User: The target is Copia-like polyprotein/retrotransposon from Ceratobasidium sp. AG-Ba.

Target sequence: MSNTGGTTGGTTAPNPNSSPLTTTAVLPSSSGSIRIPPLRGSENWRIWRVRMEDLLGELELMEYVDGMKAKPSTGASSLADWQKSDRKARGIIRRCVDDTVMTNILACETSSDVWTQLKQLYKVADIVAIIELR

Starting minibinder: DSLLLRIPRAIGKLIKNKDYSLGFELYKFASKMFKKMKNFKDKKEAKIIYNFLKRFRNFFKKLFKSQ

The two are predicted to dock like this:
Amino acid sequence: MSNTGGTTGGTTAPNPNSSPLTTTAVLPSSSGSIRIPPLRGSENWRIWRVRMEDLLGELELMEYVDGMKAKPSTGASSLADWQKSDRKARGIIRRCVDDTVMTNILACETSSDVWTQLKQLYKVADIVAIIELR
Amino acid sequence: DSLLLRIPRAIGKLIKNKDYSLGFELYKFASKMFKKMKNFKDKKEAKIIYNFLKRFRNFFKKLFKSQ
Repeated sequence: MSNTGGTTGGTTAPNPNSSPLTTTAVLPSSSGSIRIPPLRGSENWRIWRVRMEDLLGELELMEYVDGMKAKPSTGASSLADWQKSDRKARGIIRRCVDDTVMTNILACETSSDVWTQLKQLYKVADIVAIIELR
Repeated sequence: DSLLLRIPRAIGKLIKNKDYSLGFELYKFASKMFKKMKNFKDKKEAKIIYNFLKRFRNFFKKLFKSQ
């Protein structure tokens, strides 16, 4: 008995909420571009951090962001290339945060300053939330 | 409320409860963050946060000087 030809479950349509005019950031990747939802706050920090670390690692920019590749001295021949890569890393992060988050990192001059500020911010946000419950 | 407005309120609650060590650590963090926000566009919020931080600075200065 062949029936059930009308089974229509489980088909996922393309996500209409992922249009270019929605809340995703279009960022460069090694294979073209990728869409990452912008950092809004504590509620999406953990998944956003993982996605951003993966992208920055793919682009070989994570060493600027985590501070492992130090800024060369003024006058070193490598300074201009370092600054170009650091600006790219910082720009990628800044394009992928909400305006409310941007106000917290505007004064950060390097990508490692931005990253350190964000990690501290969300560590403190957890502590503040606990205090508020008391 | 933004985290920056929530932090002064949390510091005040810690001071009220005499948790001065954690209150001072949050105050130091907020002061550092506020310096990095000096050029943001909402000057009304910045003024409010500045006034809270100034009062906390004076409080902790007196508290630790008396020890």

Expert: All structures and outcomes here are computational predictions of the interface, not measurements.

User: What do the binder mutations A10->M, F29->L and K36->Y do in the first trial?

Expert: Predicted affinity decreases sharply. Originally, binder A10 in helix 1 meets target V128 and I131, while in helix 2, F29 covers target Q120 and V124 and K36 meets target A107. The variant cannot be placed reliably, so crowding at position 10 and lost aromatic packing at 29 are only possible explanations.

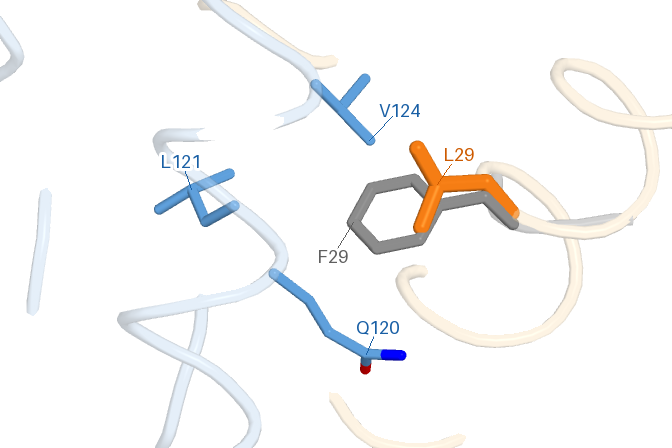
F29->L overlaid on the earlier pose near target Q120, L121 and V124, with the old side chain gray, the new one orange and target residues blue. Each close-up shows one of several predicted models, with close polar atoms joined by dashes; some don't hold up in repeat predictions, and the text doesn't count them.

User: What about L14->D with F29->V?

Expert: This is expected to be a much weaker binder, with no dependable binding arrangement. Aspartate puts a charge where leucine meets the target's nonpolar I131, and valine has less reach than phenylalanine. Either could undermine hydrophobic packing.

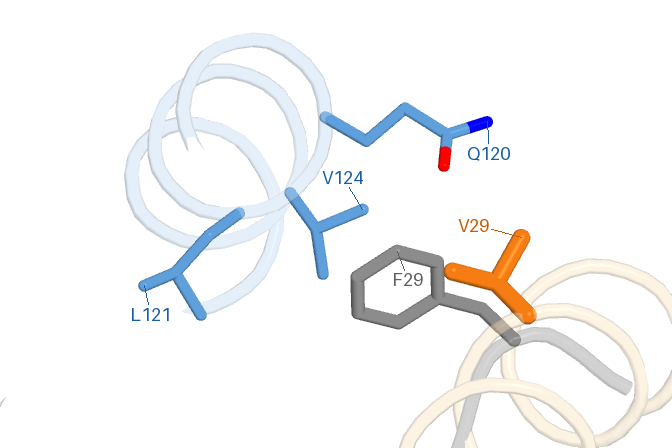
F29->V overlaid on the earlier pose beside target Q120, L121 and V124.

User: And K13->G with F40->P?

Expert: These are expected to reduce affinity greatly, leaving the binder's placement uncertain. Binder K13 hydrogen-bonds to the target backbone at I131 and R134, and loop residue F40 rests on target T103. Glycine removes the side chain and may loosen helix 1, while proline may distort the loop.

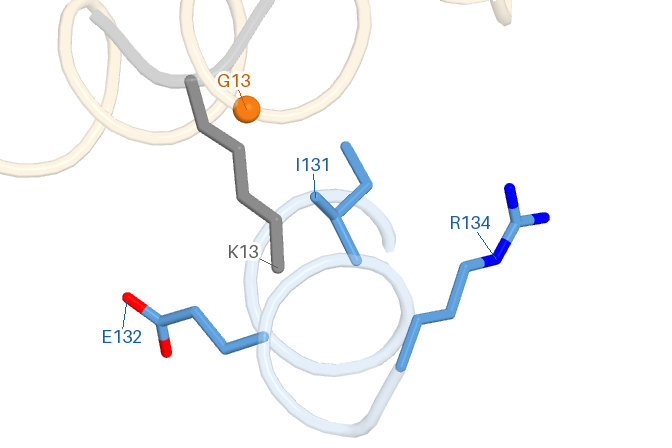
K13->G near target I131, E132 and R134.

User: How do N17->E and M37->Q fare?

Expert: Predicted affinity increases, making this the parent sequence for subsequent trials. N17 has no steady partner, whereas E17 forms a salt bridge from helix 1 to target R134. Binder K13 also gains packing on target I131. In the loop, Q37 gives up methionine's contacts with target T103 and N104. The new charge pair plausibly outweighs that loss, though neither mutation is tested alone.

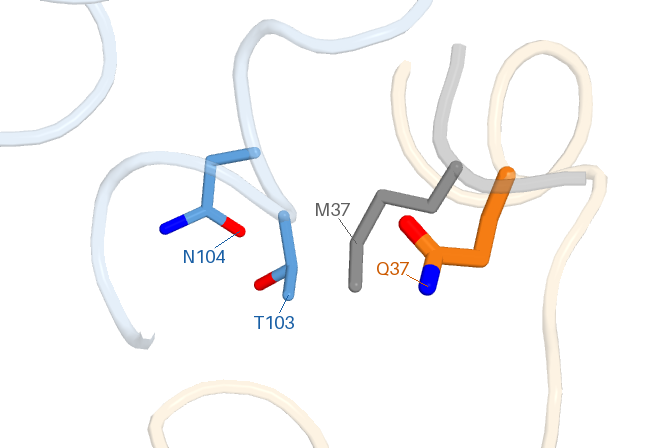
M37->Q beside target T103 and N104.

User: What happens with R6->L, F29->Q and K36->H?

Expert: The variant is expected to be a weaker binder than the parent sequence. In helix 1, L6 still touches target V128 but loses arginine's salt bridge to target E132. Q29 hydrogen-bonds to target Q120 and meets K123 but leaves V124. H36 packs against target Q117, which the parent's K36 only grazes. The lost charge pair and aromatic packing may outweigh these gains.

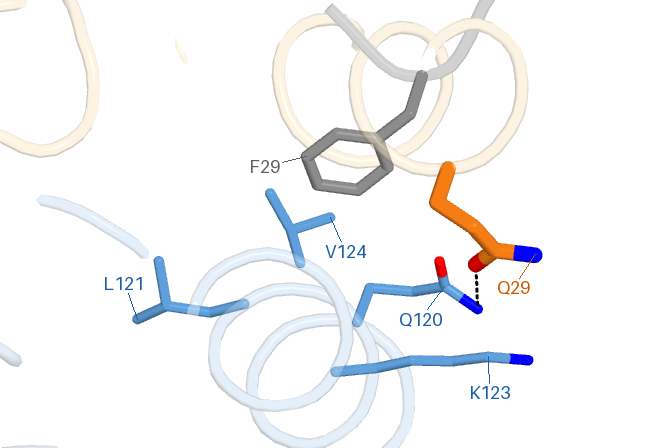
F29->Q among target Q120, L121, K123 and V124.

User: What do L3->N and L26->A do?

Expert: Predicted affinity falls steeply, and no reliable complex emerges. In the parent sequence, L3 in helix 1 lies against target L121 and A125, and L26 in helix 2 against target V128. Polar asparagine and short alanine probably cover this nonpolar surface poorly.

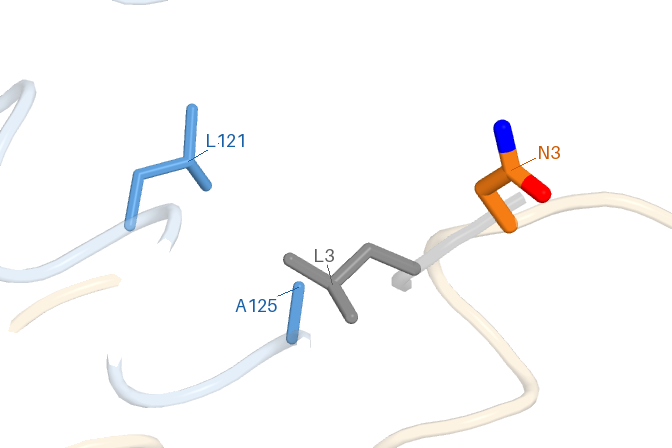
L3->N overlaid on the earlier pose near target L121 and A125.

User: How about R9->I, A10->P and E17->L?

Expert: A large decrease in affinity is predicted, without a trustworthy pose to interpret. Binder R9 has no steady contact to lose. However, proline could disrupt helix 1 where it faces target I131, and leucine cannot preserve the salt bridge to target R134.

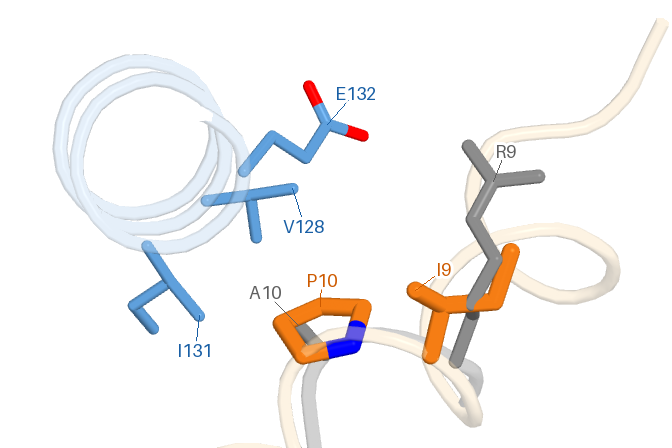
A10->P and R9->I overlaid on the earlier pose near target V128, I131 and E132.

User: And I11->V with D19->E?

Expert: The pair is expected to enhance affinity, and both join the parent sequence. Position 11 in helix 1 has no steady target contact before or after, and loop position 19 pairs with target R134 either way. Elsewhere, binder L3 gains target V124 and binder L26 gains V124 and I127, while binder I7 loses V124 and K13 loses its backbone bond to target I131. Longer glutamate or smaller valine may let the helices settle differently.

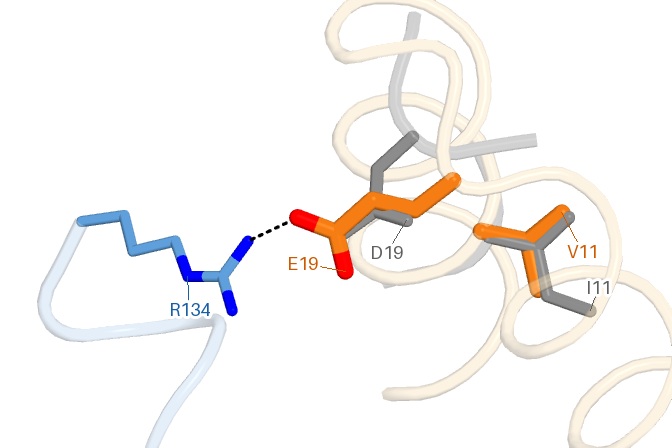
D19->E and I11->V with target R134.

User: What comes of K16->R, K18->G and K41->P?

Expert: Predicted affinity is essentially unchanged, so the parent sequence stays. Binder position 16 in helix 1 and loop positions 18 and 41 make no steady target contacts in either version, which may explain their tolerance.

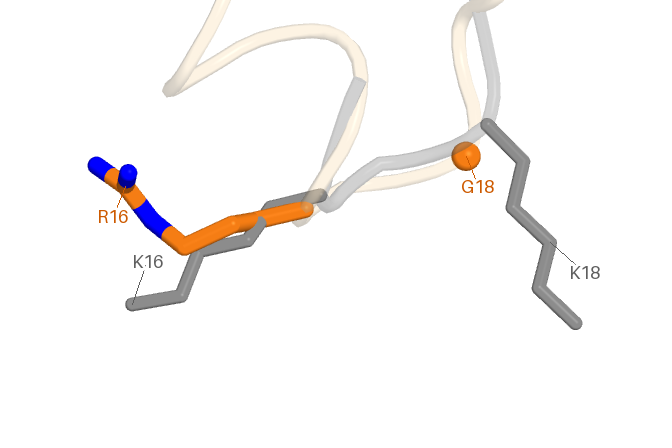
K16->R and K18->G, with no target residue close enough to draw.

User: What about E17->Y, F29->Y and K36->R?

Expert: This is expected to be a far weaker binder. Y17 lies against target R134 but cannot replace glutamate's negative charge. Y29 retains target V124 while losing Q120 and L121, and R36 finds no steady partner. The missing salt bridge and reduced ring contact could both contribute.

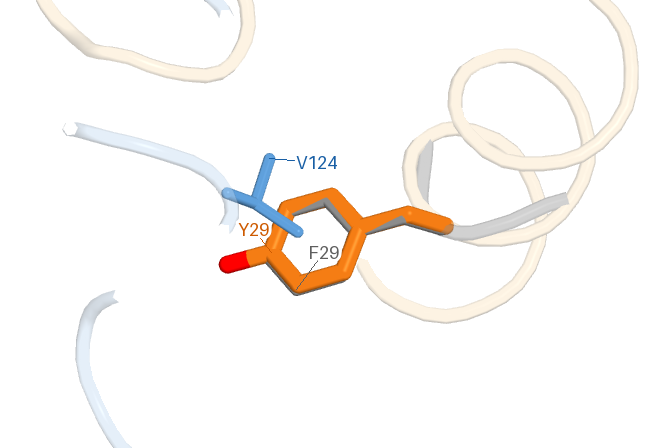
F29->Y near target V124, with the old binder overlaid on the new pose.

User: How does M33->N with K36->M compare?

Expert: Expected affinity stays about level, and neither mutation is kept. In helix 2, position 33 trades packing on target N104 for a hydrogen bond to target Q117, perhaps an even exchange. M36 only brushes target N104, A107 and Q117.

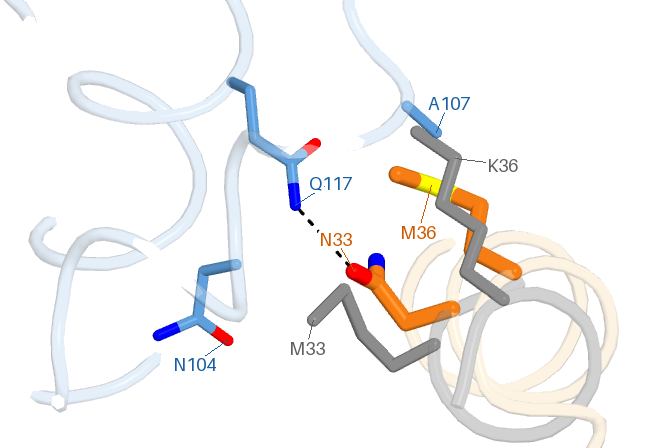
M33->N and K36->M near target N104, A107 and Q117.

User: And R6->M, L26->I and M33->D?

Expert: Together they are expected to reduce affinity substantially. M6 touches target V128, A129 and E132 but forms no salt bridge. Position 26 moves from target V124 and I127 to V128, and D33 loses methionine's contact with target N104. Binder L3, L22 and F29 also lose contacts, suggesting a poorer fit across both helices.

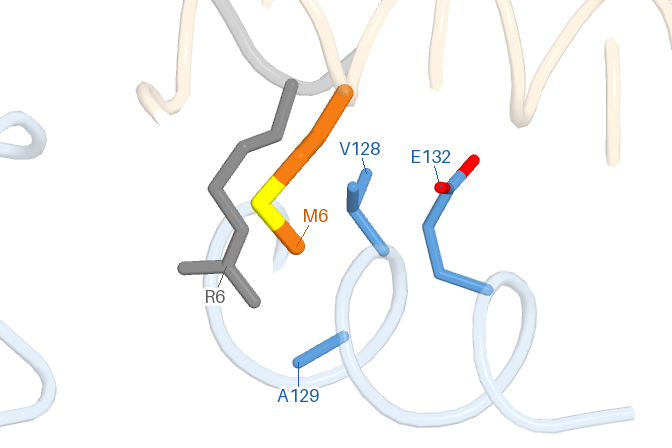
R6->M near target V128, A129 and E132, with the old binder overlaid on the new pose.

User: What do E19->N and F29->Y give?

Expert: Predicted affinity decreases. Neutral N19 loses the salt bridge to target R134, and Y29 again keeps only target V124. Tyrosine's hydroxyl may fit this site poorly, although both trials containing it also remove a salt bridge, so its own cost is unclear.

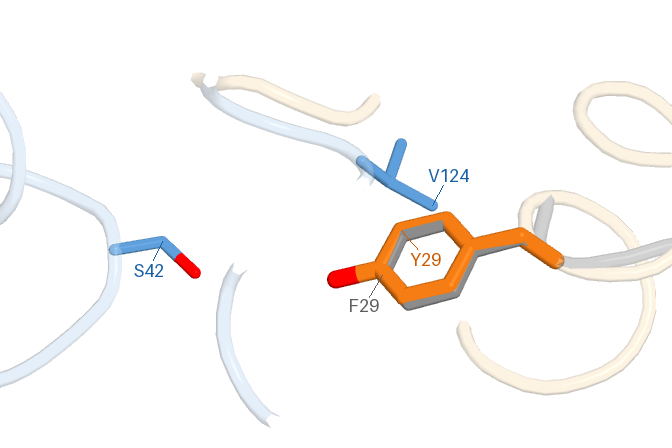
F29->Y near target S42 and V124, with the old binder overlaid on the new pose.

User: What happens with A10->Y, K13->V and K36->G?

Expert: The result is expected to bind much more weakly. Y10 keeps target V128 and I131 and hydrogen-bonds to E132, but V13 loses lysine's packing on target I131 and its bond to the R134 backbone. G36 has no steady contact. The binder shifts, drawing its L3 off target V124 and A125 and its R6 off V128. Bulky tyrosine may force that movement.

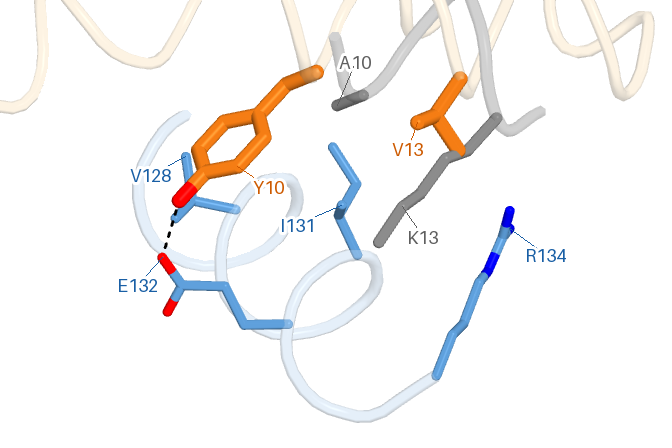
A10->Y and K13->V near target V128, I131, E132 and R134.

User: How about K36->M, K44->D and L63->W?

Expert: This is expected to be a stronger binder and becomes the parent sequence. Where lysine only grazes target Q117, uncharged M36 packs against both A107 and Q117. Binder K13 also regains its bond to the target's I131 backbone. Positions 44 and 63 in helix 3 have no steady target contacts before or after, but could act indirectly. Since K36->M brings no gain alongside M33->N, methionine cannot take sole credit.

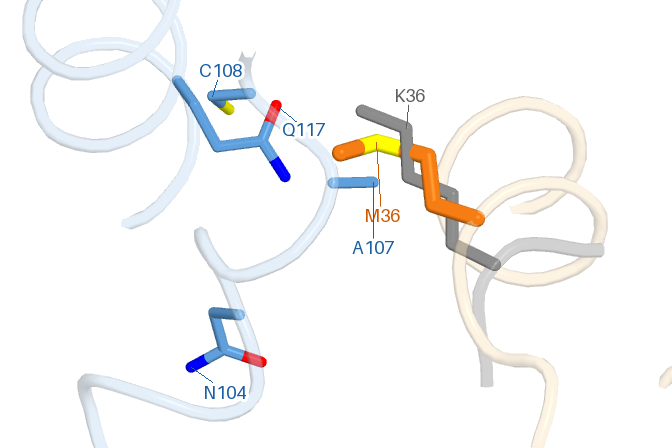
K36->M near target N104, A107, C108 and Q117.

User: And L22->F with M36->L?

Expert: Predicted affinity drops sharply. In helix 2, F22 keeps leucine's contact with target I127, but nearby binder L26 loses target V124 and I127. Branched L36 only skims target A107 and Q117. The larger ring may displace L26, and leucine may lack methionine's reach.

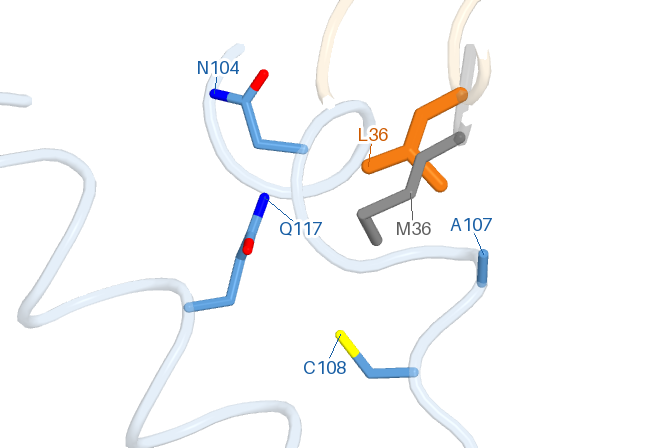
M36->L near target N104, A107, C108 and Q117.

User: Which design is best overall?

Expert: The one carrying I11->V, N17->E, D19->E, K36->M, M37->Q, K44->D and L63->W. It is expected to be a much stronger binder than the starting design, and its interface is predicted with confidence.

Final sequence: DSLLLRIPRAVGKLIKEKEYSLGFELYKFASKMFKMQKNFKDKDEAKIIYNFLKRFRNFFKKWFKSQ

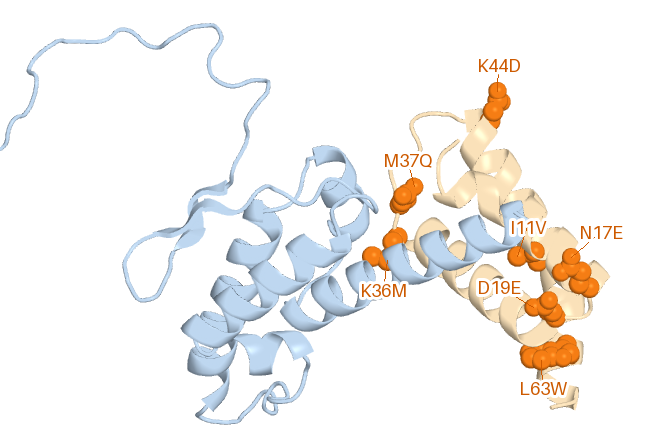
The final complex, with the target pale blue, the binder pale orange and side chains that differ from the start as orange spheres.

User: What does this target want from a binder?

Expert: The predictions favor nonpolar coverage of the target's helical surface at L121, V124, A125, I127, V128 and I131. The binder supplies it with leucines at 3, 14, 22 and 26, small alanine at 10 and phenylalanine at 29. Binder M33 and M36 extend the packing to target N104, A107 and Q117, while binder K32 hydrogen-bonds to Q117.

Around that patch, they favor complementary charges: binder R6 for target E132, and binder E17 and E19 for target R134, with the binder's long K13 reaching the target backbone.

They disfavor combinations that remove these salt bridges, make the core leucines polar or smaller, replace F29, shorten K13, add bulk at 10 or 22, or put proline in helix 1. Because every trial combines mutations, each position's preference remains an inference.